Nanobody variants against a Streptomyces DUF5133 domain-containing protein

The target was a DUF5133 domain-containing protein from Streptomyces: MLVPDPKVVRKLLTRYASLRIAQAESETSTTARELEDVSYTLCVMMGTTSIHDAIAKADALLMGERPTDPDGESGLSLAV

The starting nanobody, numbered sequentially along its chain, was: QVQLVESGGGVVQPGRSLRLSCAASGFIFRPLLLGWYRQAPGKQRELVASIYVGEGSTNYADSVKGRFTISRDNSKNTMYLQMNSLKPEDTAVYYCATLALDLRIREYYAHWGQGTQVTVSS

In silico complex, binder last:
């Protein structure tokens, strides 16, 4: 049972975000390929099929907190 | 809508310092990465420094390591770039940028500021 190394996860997540920012400025085939590669690696490492889920799990691991949980959402709608 | 507004650019002599600010407003989302980029005339836009919002780890381009420092002030929703020992090759338009999660639709969006000119010349 392997837990991803937080240092590796941080590097990949930072690279993903940097590539997304670069792609928003100018889409290139190089940027698209690099983004595809890092997205695949993040999905495999985090055990997901969706890049959105991979990022959410990676971010939670690095922060040491769970993502927004159902209690928080329920409390928000009730706790005003 | 995310708005990023840079300030602090100007014309300075080599060896001097500048501090750039990037103020963010008008959003209900969680930033993942904040970064400073620059584009010199005739060159591609390049990463200068970035900060991962979670645990605050930073990354710098080799050409600015030891001279530039990225930081943020969560209470002011502002990111800074302290630029020391400026050189003529640091002349560029500097942009702040972010990748952030819009919590309502669970989508990541990238956003760029409009840029601020930094000119280092005698």
């Amino acid at each position: 049972m392997l837990v991803p190394d937080p240092k590796v996860v941080r590097k990949l997540l930072t690279r993903y975000a940097s590539l997304r920012i670069a792609q928003a400025e100018s889409e290139t085939s190089t940027t698209a390929r690099e983004l595809e590669d890092v997205s695949y690696t993040l999905c495999v490492m985090m055990g997901t099929t969706s890049i959105h889920d991979a990022i959410a799990k990676a971010d939670a691991l690095l922060m040491g907190e769970r993502p927004t949980d159902p209690d928080g959402e329920s409390g928000l709608s009730l706790a005003v | 809508q995310v708005q990023l507004v840079e300030s602090g650019g100007g014309v300075v002599q080599p060896g001097r310092s500048l501090r750039l600010s990037c103020a963010a407003s008008g959003f209900i989302f969680r930033p993942l990465l904040l970064g400073w980029y620059r584009q010199a005339p005739g060159k591609q836009r390049e990463l200068v420094a970035s900060i991962y919002v979670g645990e605050g780890s930073t990354n710098y381009a080799d050409s600015v390591k030891g001279r530039f420092t990225i930081s943020r002030d969560n209470s002011k929703n502002t990111m800074y770039l302290q630029m020391n020992s400026l050189k003529p090759e640091d002349t560029a338009v500097y942009y702040c940028a972010t990748l952030a999660l819009d919590l309502r639709i669970r989508e990541y969006y990238a956003h760029w500021g409009q840029g601020t000119q930094v000119t280092v010349s005698s």

All structures were modeled, and the effects on binding are estimates that have not been tested experimentally.

Round 1 made the replacement S57E in the binder's CDR2, and the predicted strength of binding persisted. Serine had only grazed target R10, whereas the longer glutamate lay against it, though without a salt bridge. The pose shifted, bringing binder R30 onto target M63 and binder Y52 onto target R10, while binder Y108 left target H52. These changes may have offset one another. The starting design remained the current lead.

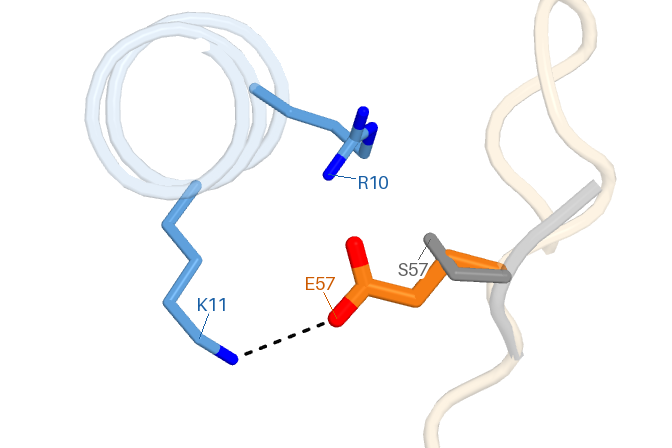
S57E near target R10 and K11, with the old binder laid onto the new pose, the old side chain gray, the new one orange and target residues blue. Each close-up shows one of several predicted models, with close polar atoms joined by dashes; the text follows the consensus of the predictions, so the two can differ.

Round 2 tried L99K in CDR3, which on this prediction made binding far weaker. Leucine had rested among Y16, A17, R20 and I21 on a target helix, and the lysine variant could not be placed reliably. A positive charge was probably costly in this largely nonpolar patch, especially beside target R20. Leucine stayed.

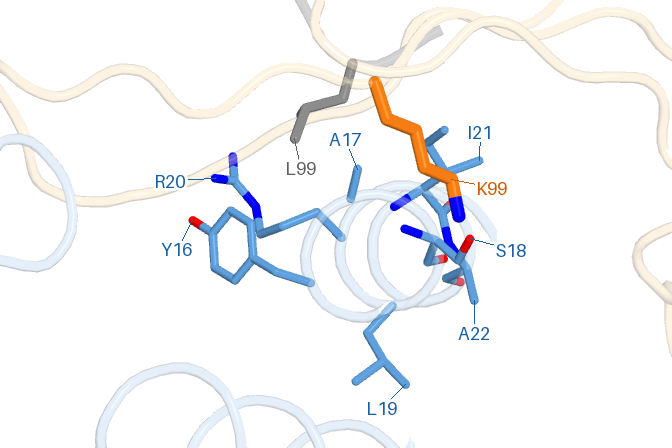
L99K laid onto the earlier design's pose, near target Y16, A17, R20 and I21.

In round 3, the CDR3 variant R106S was expected to keep the affinity of the current lead. Arginine had made only marginal contact with target H52, and serine formed a backbone hydrogen bond to that residue. The long, charged side chain therefore seemed to contribute little. The lead was unchanged.

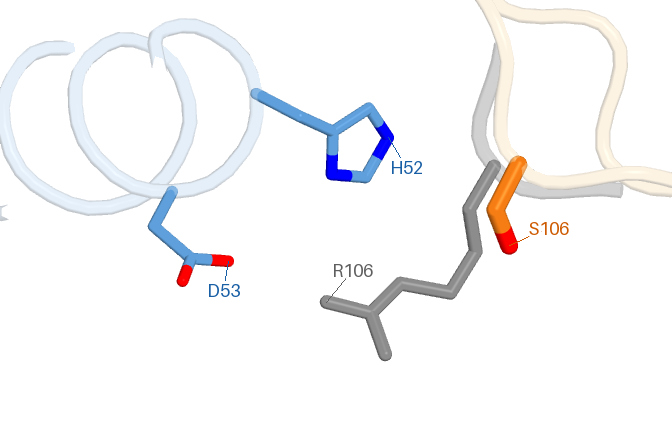
R106S beside target H52 and D53.

Round 4 tested Y108F in CDR3, which lost to the current lead on predicted affinity. Tyrosine had made a backbone hydrogen bond to target R20 and leaned against target H52 and I55. With phenylalanine, no dependable binding arrangement emerged. The replacement removed only the hydroxyl, suggesting that this group mattered, although those contacts did not show why. It was not kept.

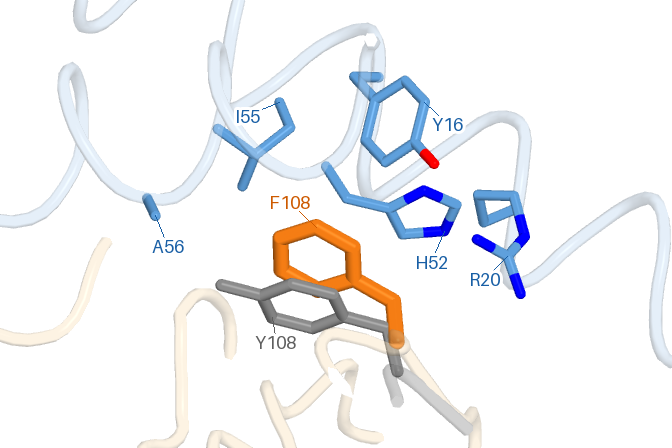
Y108F among target Y16, R20, H52, I55 and A56.

In round 5, Y52F in CDR2 was predicted to be about neutral for binding. Tyrosine had touched target L13 and L62 and hydrogen-bonded to target D59. In a shifted pose, phenylalanine retained only the L13 contact. The hydrogen bond apparently gave little net benefit, perhaps because its polar partners had to shed water to form it. The current lead stood.

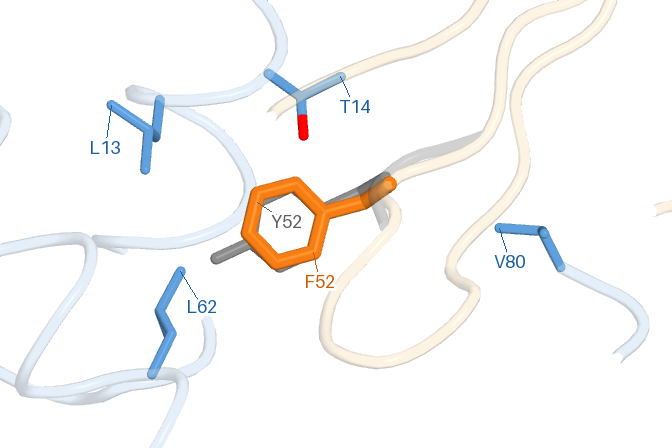
Y52F near target L13, T14 and L62, with the old binder laid onto the new pose.

Round 6 introduced L99F in CDR3, and the computed strength of binding grew. Phenylalanine preserved leucine's contacts with target Y16, A17, R20 and I21 and, as the pose adjusted, also reached target I55. The broad ring probably covered this nonpolar surface more fully than leucine could. The L99F variant became the current lead.

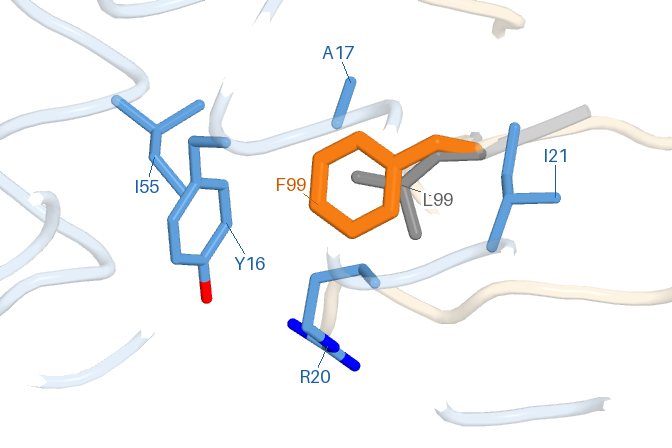
L99F among target Y16, A17, R20, I21 and I55.

Round 7 placed Y52E in CDR2, which as modeled made binding much weaker. Tyrosine had lain against target L13 and L62 while bonding to target D59, but the glutamate variant had no trustworthy placement. A likely reason was that it removed a ring from the leucines and brought a negative charge toward the aspartate. It was discarded.

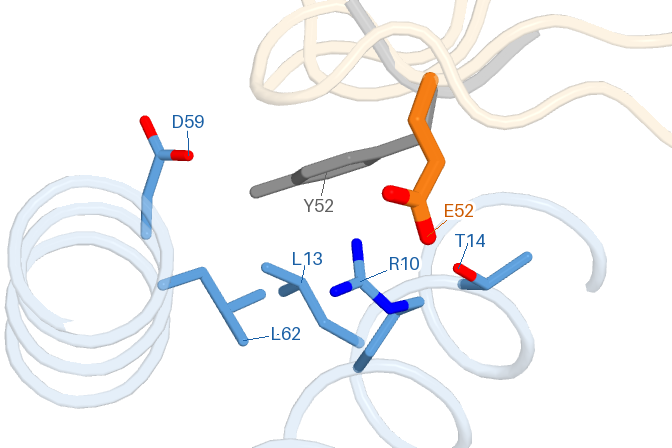
Y52E laid onto the earlier design's pose, near target R10, L13, D59 and L62.

In round 8, the CDR2 variant E55S was predicted to retain roughly the current lead's affinity. Glutamate had contacted target R10 and R66, forming a salt bridge with R10. Serine merely brushed R10 in an altered pose. Salt bridges compete with hydration and often add little net stability, which may have applied here. The lead kept E55.

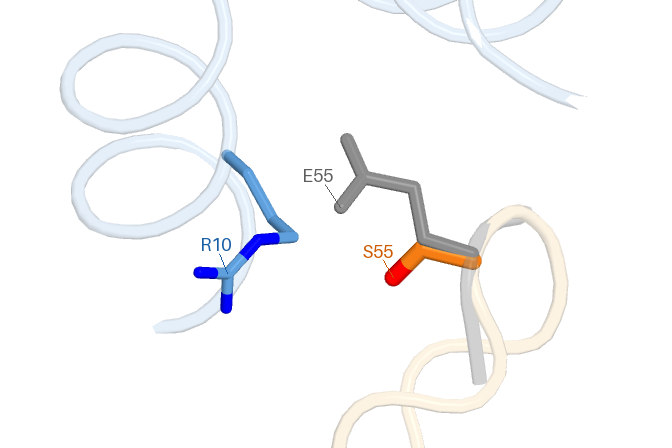
E55S beside target R10, with the old binder laid onto the new pose.

Round 9 tested I28F in CDR1, which beat the current lead on computed affinity. Isoleucine had made no lasting contact with the target. The pose moved, and phenylalanine settled against target L78 near the end of the chain. The longer hydrophobic side chain plausibly extended the interface. I28F was carried forward alongside L99F.

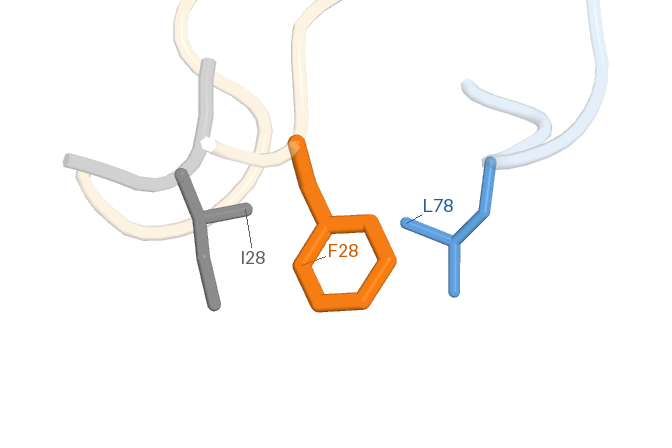
I28F beside target L78.

In round 10, A110W in CDR3 was predicted to be highly detrimental to binding. Alanine had sat against target I21. Tryptophan touched both A17 and I21 of the target and hydrogen-bonded to the A17 backbone, but the pose shifted. Binder L33 lost target A17 and S18, and binder A97 lost target I21, while binder N77 gained target L78. The bulky ring seemed to wedge its neighbors off the helix, and alanine was retained.

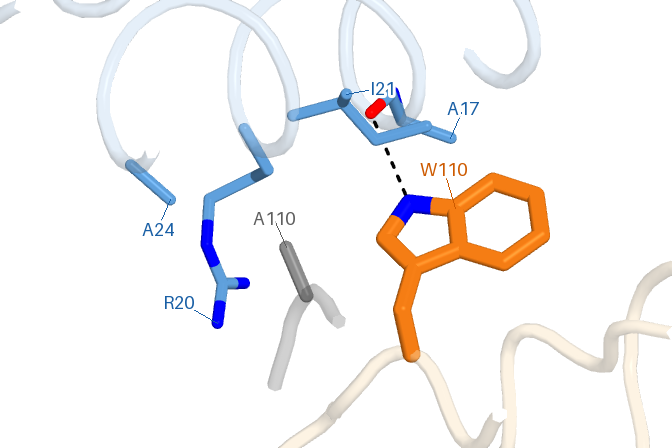
A110W among target A17, R20, I21 and A24.

Round 11 made Y109A in CDR3, and the modeled strength of binding held steady. Both tyrosine and alanine only skimmed target R20, although the pose changed. Since removing the whole ring made so little difference, it probably bore little of the interface. The current lead stayed as it was.

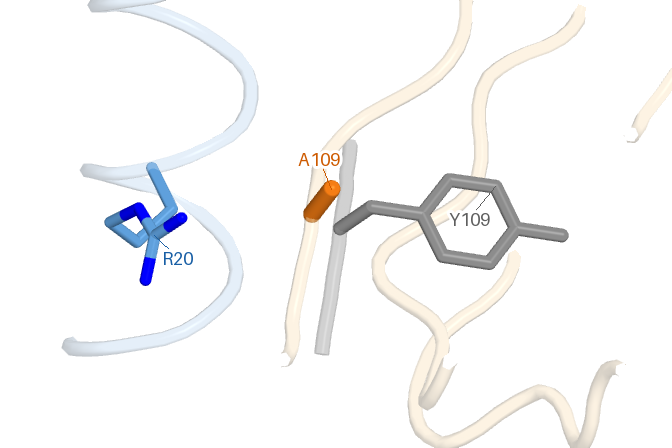
Y109A beside target R20.

Round 12 returned to Y52F in CDR2, now in a binder carrying F28 and F99, and on this prediction it made binding far stronger. Phenylalanine gave up the hydrogen bond to target D59, kept target L13 and L62, and added contact with target R10. In round 5 the same replacement had lost L62 and only tied. The intervening replacements may have positioned the binder so that a purely nonpolar ring fitted better. Y52F joined the current lead.

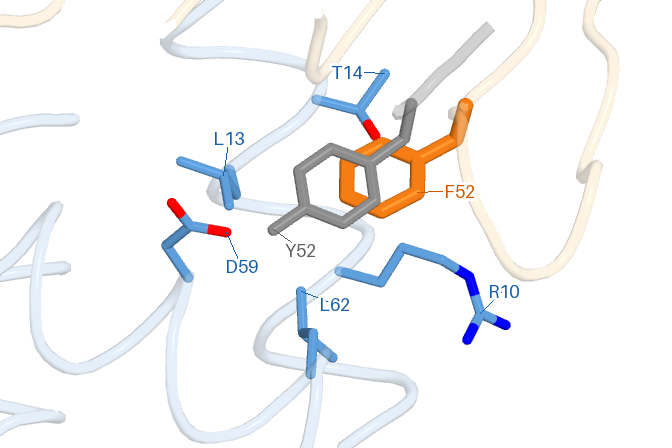
Y52F among target R10, L13, T14, D59 and L62.

In round 13, the CDR1 variant G26L was expected to lose affinity for the target. Neither residue had a steady target contact. The pose shifted, with binder L32 gaining target L13 and binder Y108 losing target A56. The effect was presumably indirect, perhaps because the loop had to accommodate a bulky side chain. Glycine stayed.

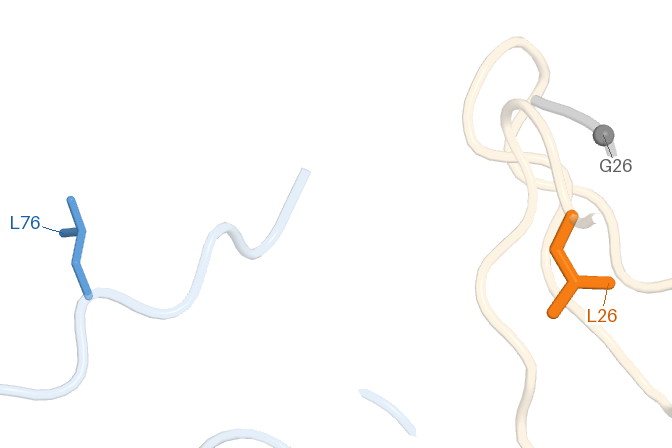
G26L near target L76.

Round 14 tested the reversion F99L in CDR3, which lost heavily to the current lead on predicted affinity. Both side chains touched target Y16, A17, R20 and I21. Elsewhere, binder L32, F52 and Y108 gained target L13, T14 and H52, respectively. However, binder R30 left target M63, and binder Y108 lost its contact with target A56 and its hydrogen bond to target D59. The ring at 99 thus seemed to support neighboring interactions as well as fill its own site. F99 was kept.

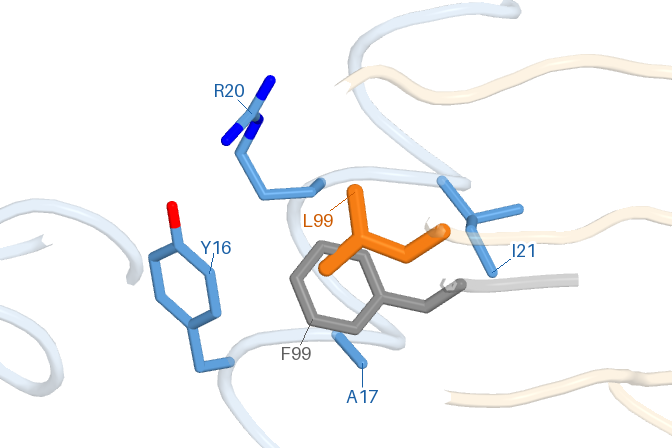
F99L among target Y16, A17, R20 and I21.

In round 15, F29Y in CDR1 was computed to be roughly neutral for binding. Neither aromatic residue engaged the target consistently, and the added hydroxyl appeared to be tolerated without finding a partner across the interface. The current lead retained F29.

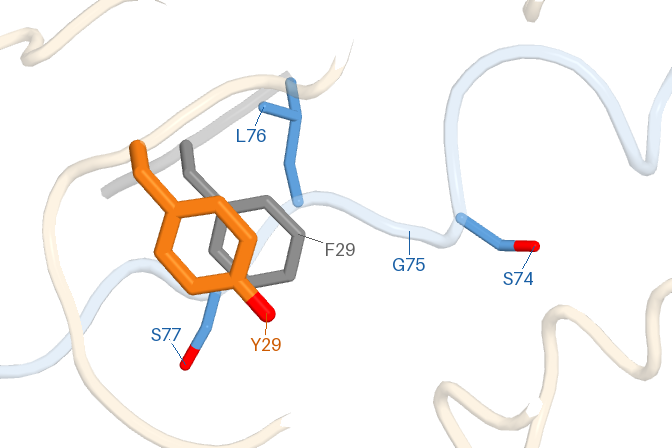
F29Y near target S74, G75, L76 and S77.

Round 16 introduced G26A in CDR1, and the predicted strength of binding stayed about level. Like glycine, alanine made no sustained target contact. In the shifted pose, binder L32 met target L13 and binder F52 met target T14. The loop seemed to accept a methyl group more readily than it had accepted leucine. The current lead did not change.

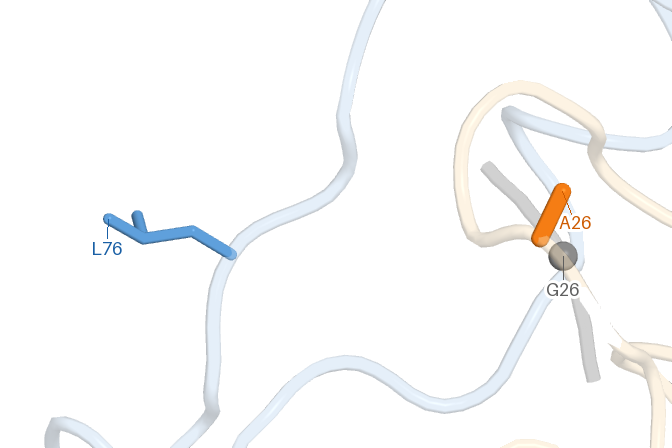
G26A near target L76.

Round 17 tried F29Q in CDR1, which as modeled made binding far weaker. Neither residue held a contact with the target. Binder L32 gained target L13 and binder Y108 lost target A56, which hardly explained so large a drop. Given that tyrosine had been tolerated, an aromatic ring here may have supported the fold of the loop. The replacement was dropped.

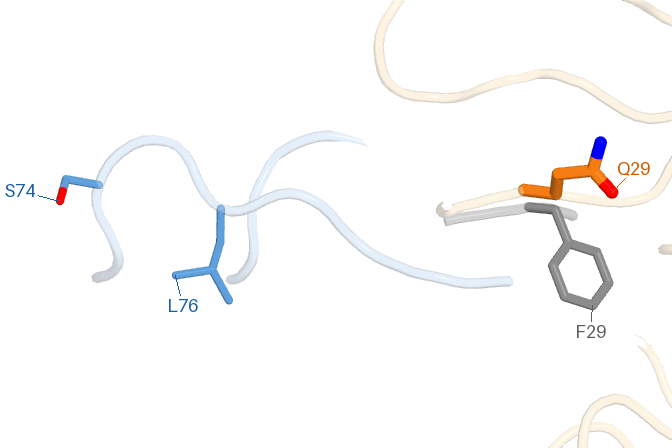
F29Q near target S74 and L76.

In round 18, the CDR3 variant A110V was expected to give up affinity. Alanine had touched only target I21, whereas valine also reached target R20 and A24. The pose moved, however, and binder framework residue W112 lost its hydrogen bond to the target I21 backbone and its contact with target A24. As with tryptophan, added bulk appeared to displace useful neighbors. The current lead kept A110.

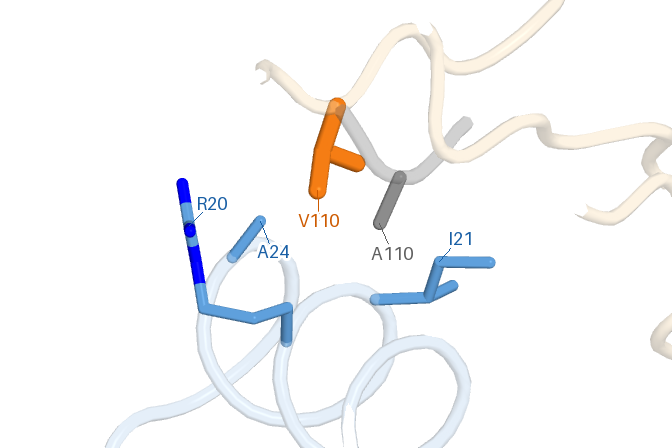
A110V beside target R20, I21 and A24.

Round 19 tested Y108Q in CDR3, which fell far behind the current lead on predicted affinity. Tyrosine had lain against target I55, A56 and D59, with a hydrogen bond to D59 and a backbone hydrogen bond to target R20. Glutamate instead touched target Y16, R20 and H52, hydrogen-bonding to Y16 and R20. In the shifted pose, binder F52, E55 and L101 gained target T14, L62 and I55, respectively. These additions apparently could not replace the ring and its link to D59, so tyrosine stayed.

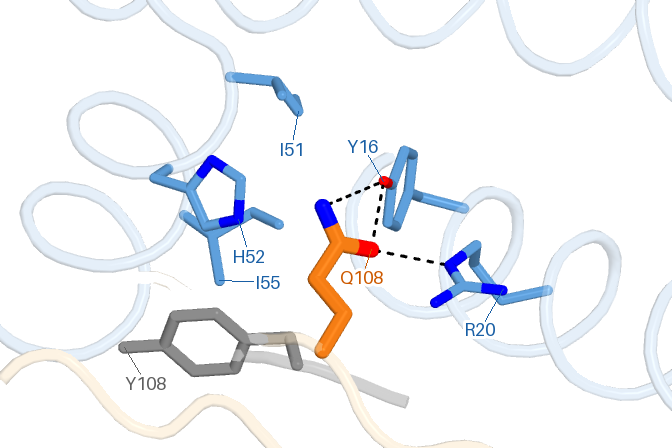
Y108Q near target Y16, R20, H52 and I55, with the old binder laid onto the new pose.

The best design overall came from round 12 and combined I28F, Y52F and L99F. It was predicted to bind far better than the start, and its interface was modeled with confidence.

Its sequence was: QVQLVESGGGVVQPGRSLRLSCAASGFFFRPLLLGWYRQAPGKQRELVASIFVGEGSTNYADSVKGRFTISRDNSKNTMYLQMNSLKPEDTAVYYCATFALDLRIREYYAHWGQGTQVTVSS

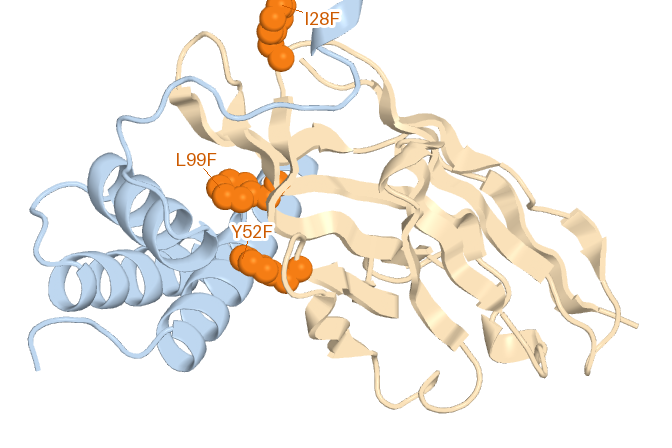
The whole final complex, with the target pale blue, the binder pale orange and the side chains changed by I28F, Y52F and L99F as orange spheres.

Taken together, the predictions favored aromatic side chains against the target's helices. Binder position 99 did best with phenylalanine over target Y16, A17, R20 and I21. Position 108 favored tyrosine against target I55, A56 and D59, with both ring and hydroxyl appearing to matter. Position 52 favored phenylalanine against target R10, L13 and L62, an advantage seen with F28 and F99 in place. Binder F28 reached the target's C-terminal stretch, initially at L78 and in the final model at S77.

The predictions also favored a small alanine at binder position 110, leaving room for its neighbors around target I21. In CDR1 they favored an aromatic residue at 29 and a small one at 26, although neither steadily touched the target. The replacements tried at 55, 57, 106 and 109 made little difference. Binder R30 formed a salt bridge with target D59, and framework Y37, R45 and W112 together covered target I21, A24 and E25, but these positions were not varied. The changes to avoid, on these predictions, were lysine or a return to leucine at 99, glutamate at 52, added bulk at 110, leucine at 26, loss of the ring at 29, and loss of the ring or hydroxyl at 108.